Q: The target is the stress-response A/B barrel domain-containing protein from a Flavobacteriaceae bacterium.

Target sequence: MSEQKIRLKWDFRGPEAKQTAKHFLTHLIEFLHKENLSRYNKESFQGIEQASTNFYSVFLIIESKELTFFKEHLKPHRAFYEES

Starting nanobody, numbered sequentially along the chain: EVQLVESGGGLVQPGGSLRLSCAASGVTSGTYASGWFRQAPGKGREFVATHVRLSGRIRTNYADSVKGRFTISRDNAGNSVYLQMNSLRAEDTAVYYCLFIRIGPGGRIDLNDYWGQGTQVTVSS

Computed backbone of the complex, before any changes:
């Protein structure tokens, strides 16, 4: 049985949304190193998306077993089961 | 609104077995994922197992430390979730919590999840 994936999202709005999203992604990368979760530090598992003018999101794709850990430490705004 | 009642914890010797149960009440219609977490003294909550039915398929996940020893199952008719724990070890000692998570359209996870009060499992010779 393959591992179930979840897409986490953090949303940033306003004129500084892009810069704030980039700062958060840097923090996310550092957090993953600190927590021995560097396996998620790959372009296929994380990135920045622009939803509209002044609306950017950082995403991270994780294994479902780690949902509660990321909820508690990084407080994502949205989460979705990922169908492949 | 949703209430979770856990049972089945207790004291057991290494190598023994326990079966945890979690009964949910107040669950409205819809899709729910369910699971088990545990917390040992001085540690954060640790993932144990999840069970979800999504698009007609059942998917289970286990922490590496419990694979092959623990089995999660669910009685959808009674909104109960179970954890069969075999070959118990001292490091399995913890308070075990059940969890229900509502799932909406497109696989969207409701981040306002529901937790039980916990049940103590102690593995000691």
């Amino acid at each position: 049985m393959s591992e179930q994936k979840i897409r986490l999202k953090w949303d940033f709005r306003g004129p500084e949304a892009k810069q704030t999203a980039k700062h958060f992604l840097t923090h996310l990368i550092e957090f993953l190193h600190k927590e021995n979760l560097s396996r998620y530090n790959k372009e296929s598992f994380q990135g920045i998306e622009q939803a509209s003018t002044n609306f950017y999101s950082v995403f991270l794709i994780i294994e479902s077993k780690e949902l509660t850990f990321f909820k508690e430490h990084l407080k994502p705004h949205r989460a979705f089961y990922e169908e492949s | 609104e949703v209430q979770l009642v856990e049972s089945g914890g207790g004291l057991v010797q290494p190598g023994g077995s326990l079966r945890l149960s979690c009964a949910a009440s107040g669950v409205t219609s819809g899709t729910y994922a369910s699971g088990w977490f545990r917390q040992a003294p001085g540690k954060g909550r640790e993932f144990v197992a999840t069970h979800v039915r999504l698009s007609g398929r059942i998917r289970t996940n286990y922490a590496d430390s419990v694979k092959g020893r623990f089995t999660i199952s669910r009685d959808n008719a009674g909104n109960s979730v179970y954890l069969q724990m075999n070959s118990l070890r001292a490091e399995d000692t913890a308070v075990y919590y059940c969890l229900f998570i509502r799932i909406g359209p497109g696989g969207r996870i409701d981040l306002n999840d529901y937790w039980g009060q916990g049940t103590q499992v102690t593995v000691s010779s």

A: All structures and binding outcomes here are computed predictions, not measurements.

Q: What happens with A33D in the nanobody's CDR1, together with V52I and L54F in CDR2?

A: This mutant is predicted to bind far better and becomes the working design. A33 only grazes the target's Y81, whereas D33 lies against it and forms a hydrogen bond. I52 and F54 keep their predecessors' contact with Y81 and extend to the target's Q4 and E83, respectively. The nanobody's N61 also switches its hydrogen bond from target S64 to E3. A snugger fit around Y81 probably helps, though this mutant cannot apportion the credit.

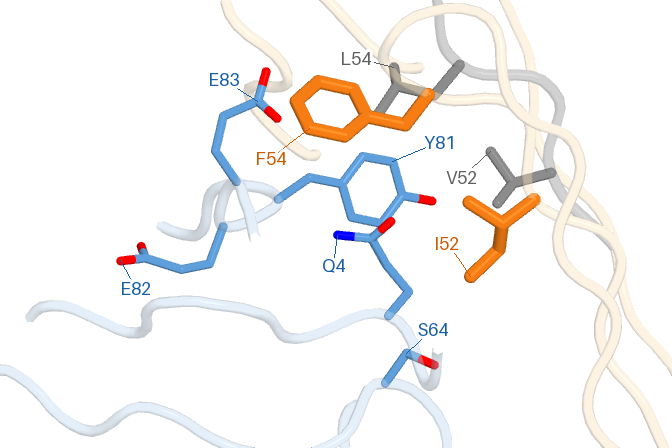
L54F and V52I near target Q4, Y81 and E83, with old side chains gray, new ones orange and target residues blue. Throughout, dashed lines are the polar contacts of just the one model drawn; the discussion ignores those that don't recur across predictions.

Q: How about F54Q and S55D in CDR2, with I103L in CDR3?

A: Predicted affinity is far lower, and the working design stays. No reliable binding pose emerges, so only the old contacts offer clues. F54 and I103 both rest against the target's Y81, and S55 hydrogen-bonds to its E83. Losing the aromatic ring or placing a negative charge beside E83 could each hurt.

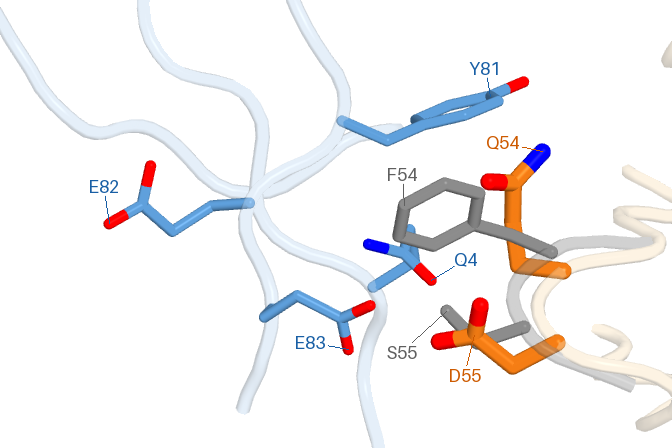
F54Q and S55D, laid onto the earlier design's pose, near target Y81 and E83.

Q: What does L111Y do in CDR3?

A: It ranks far lower and is dropped. L111 nestles against the target's K71, P76, R78 and A79, and makes a backbone hydrogen bond to K71. Tyrosine still touches K71 and P76 and bonds to the P76 backbone, but loses the K71 hydrogen bond and the contact with R78 and A79. The larger, polar ring seems unable to sit where leucine does.

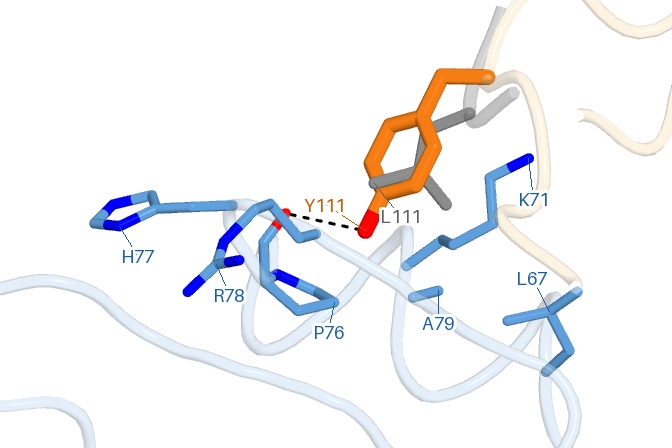
L111Y beside target K71, P76, R78 and A79.

Q: And R57S, in CDR2?

A: It is predicted to diminish binding greatly, so R57 stays. Neither side chain makes a lasting contact with the target. The nanobody's N61 moves its hydrogen bond from target E3 back to S64, but the contacts do not really explain so large a loss.

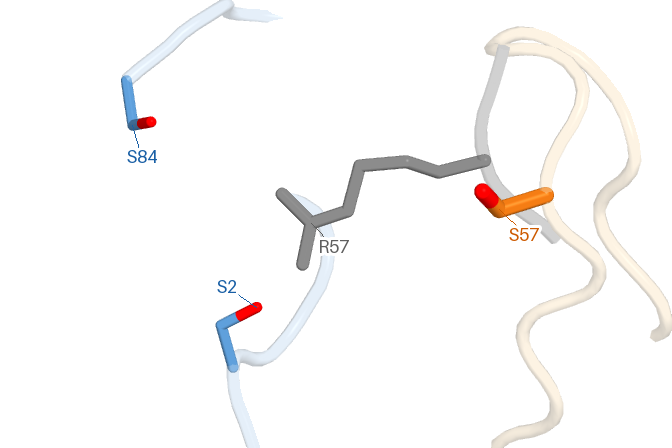
R57S with target S2 and S84.

Q: What about D113F in CDR3?

A: The mutant is predicted to bind better and becomes the working design. D113 forms a salt bridge with the target's K71. Phenylalanine gives that up and lies across L67, T68 and K71 on the target's helix. Covering this patch, where even lysine offers a nonpolar stem, appears to be worth more than the charge pair.

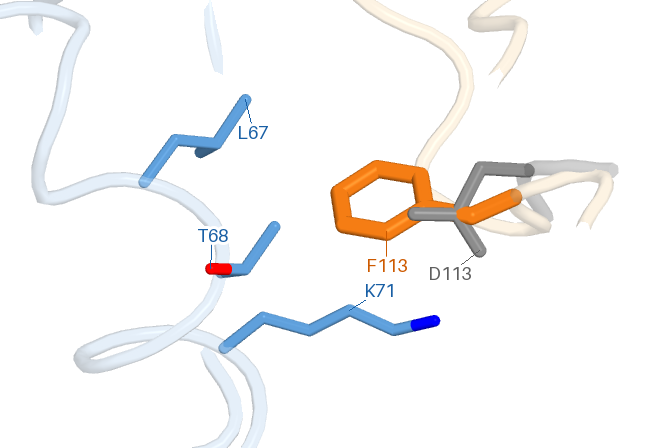
D113F against target L67, T68 and K71.

Q: How does F113W compare?

A: It ranks lower, and phenylalanine is kept. Tryptophan touches the same helix residues, but its neighbors shift: the nanobody's I109 loses target L67, and its W115 loses target T68. Gains elsewhere, including a salt bridge from nanobody K67 to target E3, evidently do not compensate. The bigger ring may crowd the site.

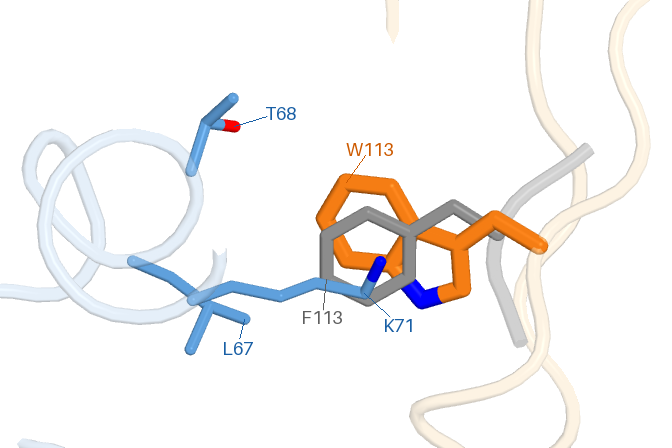
F113W against target L67, T68 and K71.

Q: What comes of S55R in CDR2?

A: It is predicted to boost binding and is carried forward. In the current working design, S55 has no persistent contact with the target. Arginine's long, positive side chain forms a salt bridge with target E83, and the neighboring F54 also settles against E83. Both plausibly help secure the target's tail.

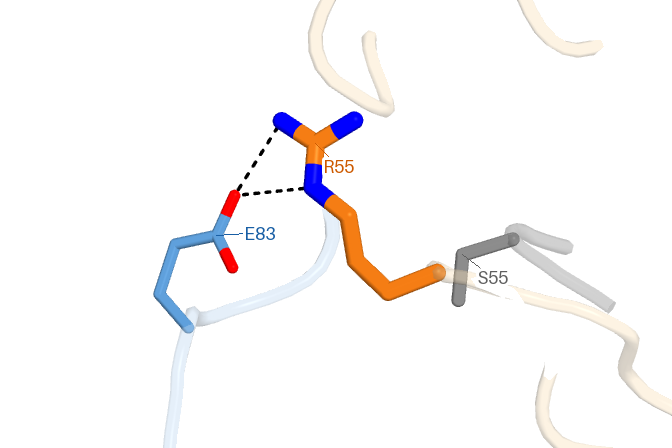
S55R beside target E83.

Q: And F113D, on this background?

A: Predicted affinity is lower, so F113 remains. Aspartate restores the salt bridge with target K71 but gives up the ring's cover of L67, T68 and K71. This agrees with the earlier comparison, now with R55 present.

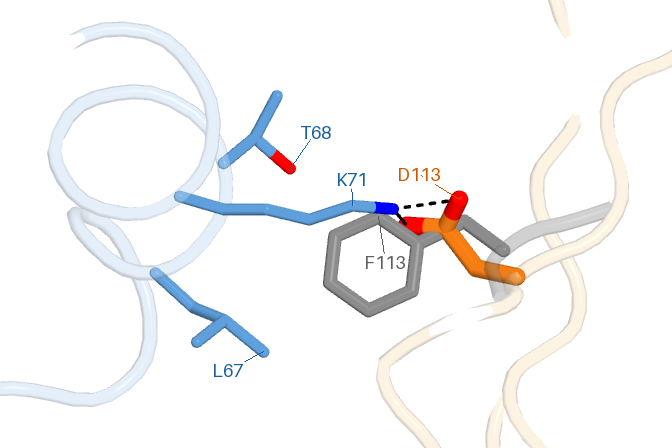
F113D near target L67, T68 and K71.

Q: What about I103F, R108K and F113I together in CDR3?

A: The combination is predicted to bind far worse and is set aside. F103 still meets the target's Y81. K108 keeps contact with target F80 but leaves R78, which R108 touches despite their like charges. I113 reaches target L67 and K71 but misses T68, and the nanobody's I109 loses L67. Thinner coverage of the helix may contribute, though no mutation is isolated.

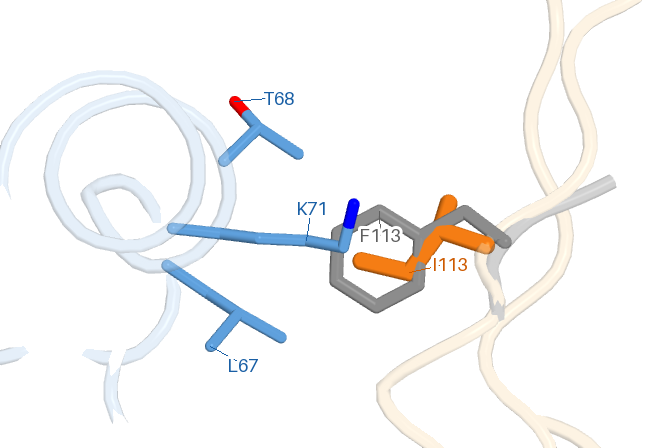
F113I near target L67, T68 and K71.

Q: How do G107Y, R108V and L111D fare in the same loop?

A: They rank far lower and are not kept; the complex cannot be modelled with confidence. In the working design, G107 pairs its backbone with target Y81, R108 leans on R78 and F80, and L111 sits against P76, R78 and A79. A bulky residue at the glycine could disturb the pairing, and aspartate puts a charge where leucine fits, but either cause is conjecture.

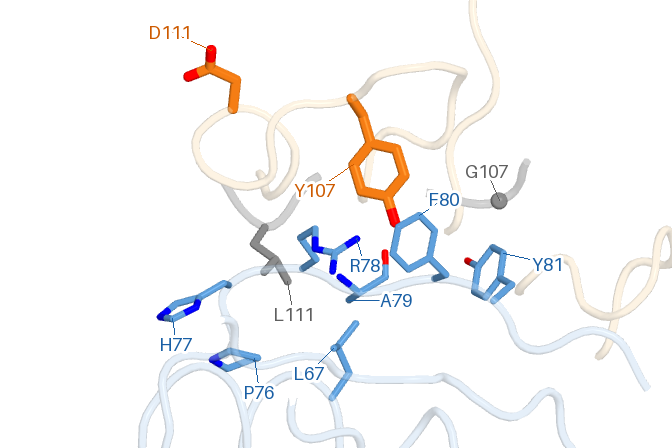
L111D and G107Y, laid onto the earlier design's pose, along target P76 to Y81.

Q: What does N112K do in CDR3?

A: Predicted affinity is about the same, and the working design is unchanged. N112 only brushes the target's K71, and lysine finds no stable partner. The nanobody's L111 loses contact with target A79 at no evident cost. Position 112 seems peripheral.

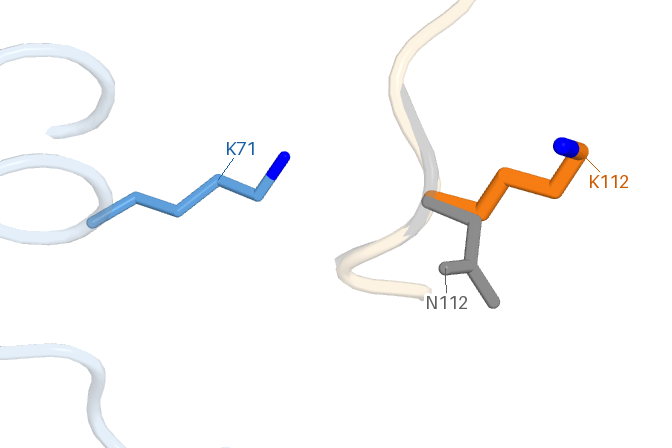
N112K near target K71.

Q: What about D33E in CDR1, with I101P and I109V in CDR3?

A: This mutant is predicted to bind far worse and is discarded. It has no dependable pose. D33 normally hydrogen-bonds to target Y81, while I101 scarcely reaches L67. I109 fits among target I6, L67, A79, F80 and Y81 and pairs its backbone with A79. Glutamate may overreach, proline may distort the loop, or valine may underfill the site; these possibilities cannot be separated.

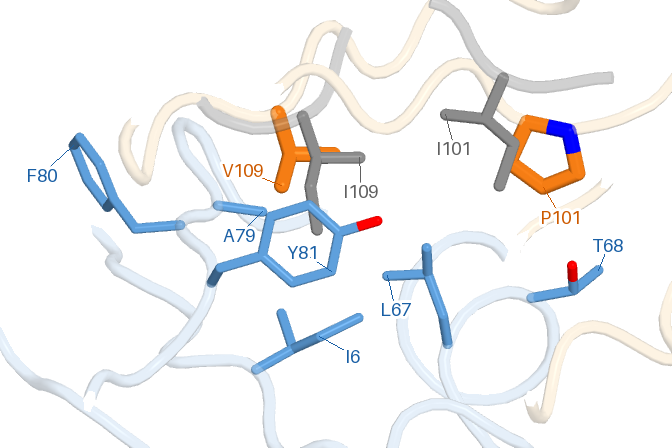
I109V and I101P near target I6, L67 and A79 to Y81.

Q: And I52L, I58L and R59K in CDR2?

A: Conservative as they are, they are predicted to diminish binding sharply, and none is kept. L52 retains contact with target Q4 and Y81, and position 58 makes no regular contact either way. K59 still touches Q4 but lacks arginine's hydrogen bond to it, and the nanobody's N61 no longer rests against target E3. A looser hold on the target's N-terminal loop is one possible cause.

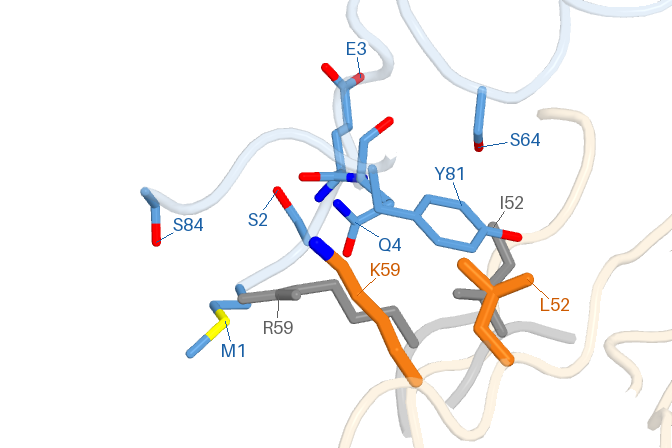
R59K and I52L near target E3, Q4 and Y81.

Q: What happens with F54I alone?

A: It ranks lower, so phenylalanine stays. Isoleucine touches target Y81 but not E83, and the nanobody's R59 loses its hold on target Q4, hydrogen bond included. The broad ring seems to span this surface better and may help position the rest of CDR2.

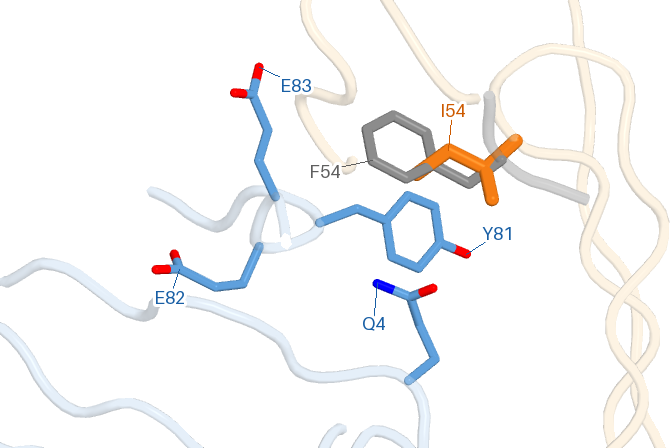
F54I near target Q4, Y81 and E83.

Q: How about T50V in CDR2, with G107D and L111Q in CDR3?

A: The mutant is predicted to bind worse and is not adopted. Position 50 remains at the fringe of target S64. D107 preserves the backbone pairing with target Y81 and also lies against it, while the nanobody's F54 gains contact with target E82. Q111 keeps the hydrogen bond to target K71 and adds one to the P76 backbone, but loses leucine's close fit against P76, R78 and A79. That resembles the trade tyrosine makes and may account for the decline.

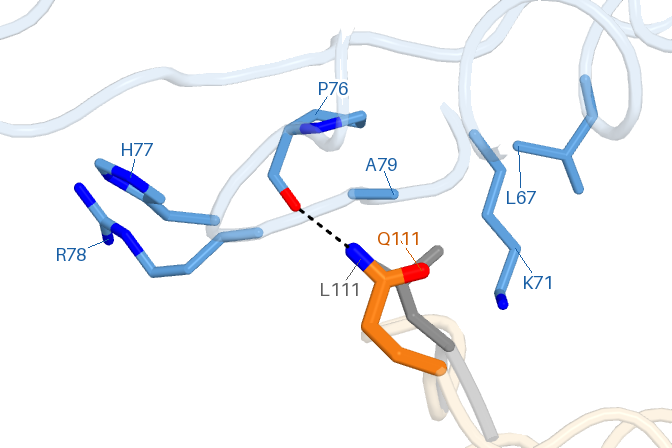
L111Q near target K71, P76, R78 and A79.

Q: What do I52V, R55G and L111A do?

A: Predicted affinity is far lower, so the working design stands. No trustworthy pose is found. Each mutation shortens a side chain that engages the target: I52 at Q4 and Y81, R55 at E83, and L111 at P76, R78 and A79. The losses may add up across CDR2 and CDR3.

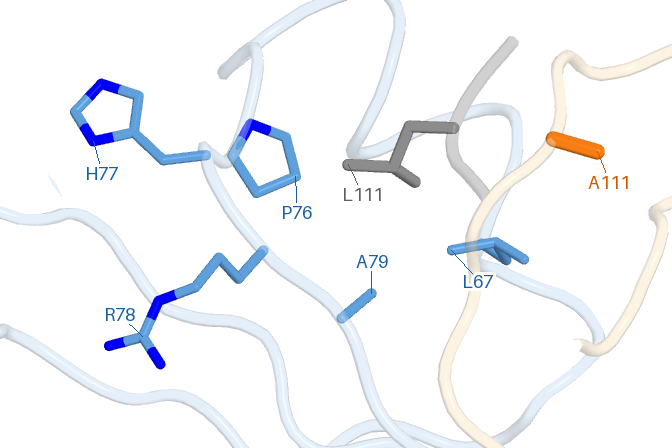
L111A, laid onto the earlier design's pose, near target P76, R78 and A79.

Q: And T50Q and R55E in CDR2, with I109L in CDR3?

A: This mutant ranks about level and does not replace the working design. Unlike threonine, Q50 hydrogen-bonds to target S64 and lies against S64 and K65. E55 loses the salt bridge and sits near the like-charged E83, but hydrogen-bonds to target S84. L109 keeps its backbone pairing and its contact with target A79, F80 and Y81, while losing I6 and L67. Gains and losses may cancel, so no mutation can be called neutral on its own.

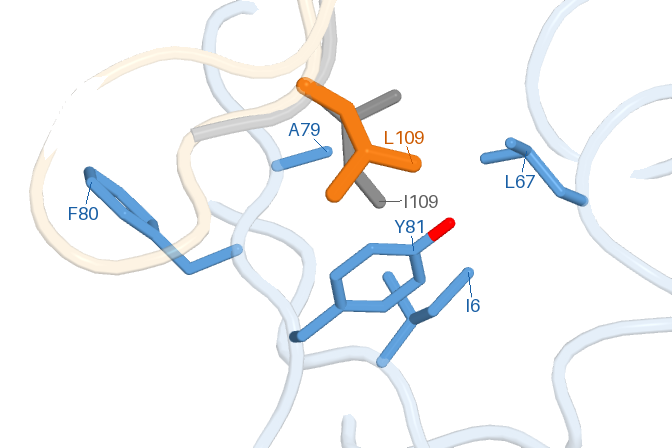
I109L among target I6, L67, A79, F80 and Y81.

Q: What about G106F in CDR3?

A: Predicted binding is essentially unchanged, and glycine is retained. Both residues make only glancing contact with target F80. Adding a ring apparently achieves little where it has almost nothing to cover.

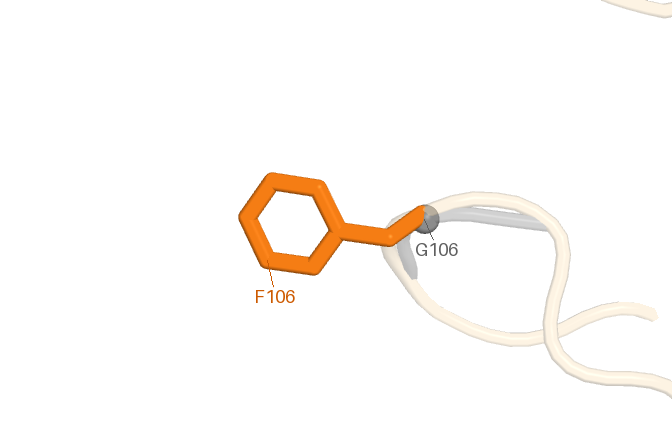
G106F, with no target residue close enough to be drawn.

Q: What does D33A do in CDR1?

A: It is predicted to bind far worse, so D33 stays. Alanine loses the hydrogen bond to target Y81 and hardly reaches the residue. The nanobody's R55 gains closer contact with target E83, and its L111 loses A79. This lone reversal shows that D33 matters in the predictions, most likely as a partner for the tyrosine's hydroxyl group.

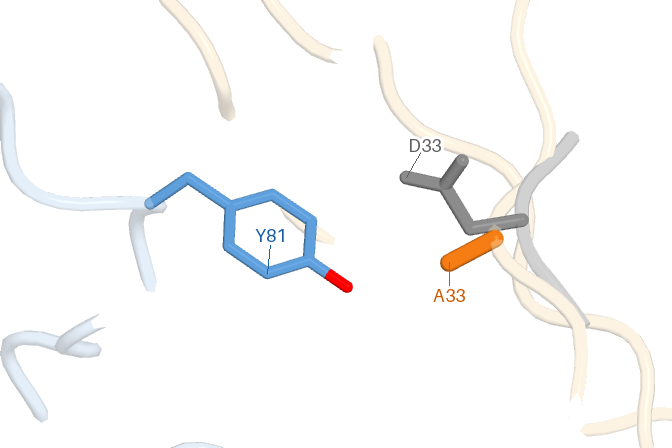
D33A beside target Y81.

Q: Which design is best overall?

A: The one carrying A33D, V52I, L54F, S55R and D113F. It is predicted to bind far better than the starting nanobody, and its interface is modelled with confidence.

Final sequence: EVQLVESGGGLVQPGGSLRLSCAASGVTSGTYDSGWFRQAPGKGREFVATHIRFRGRIRTNYADSVKGRFTISRDNAGNSVYLQMNSLRAEDTAVYYCLFIRIGPGGRIDLNFYWGQGTQVTVSS

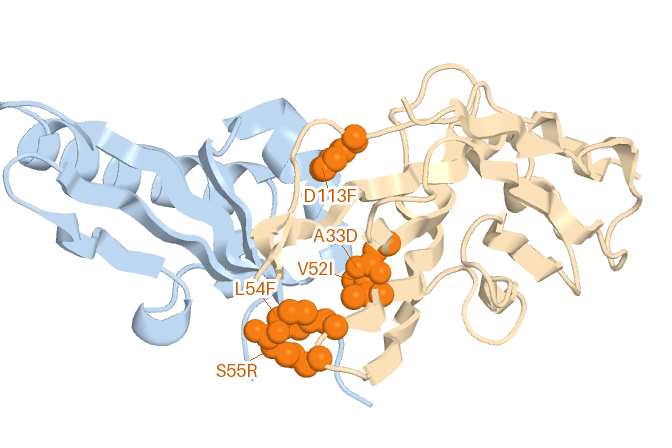
The final complex, with the target pale blue, the nanobody pale orange and side chains that differ from the start as orange spheres.

Q: What does this target want from a binder?

A: The predictions favor surrounding the target's Y81 with a hydrogen-bonding aspartate at nanobody position 33, an aromatic ring at 54, and nonpolar side chains such as I52 and I103. In CDR3, G107 and I109 pair their backbones with the target's strand at Y81 and A79, and leucine at 111 suits the neighboring P76, R78 and A79. The helix patch of L67, T68 and K71 prefers phenylalanine at 113 to aspartate or the bulkier tryptophan.

At the edges, the predictions favor arginine over serine at 55, facing target E83, although glutamate is tolerated in one combination. They also support keeping R57, for unclear reasons, and more tentatively R59, which hydrogen-bonds to target Q4. The substitutions at 106 and 112 make little difference. The changes to avoid are shrinking D33 to alanine, removing the ring at 54 or 113, and trading the close fit of L111 for a polar side chain, even one that adds a hydrogen bond.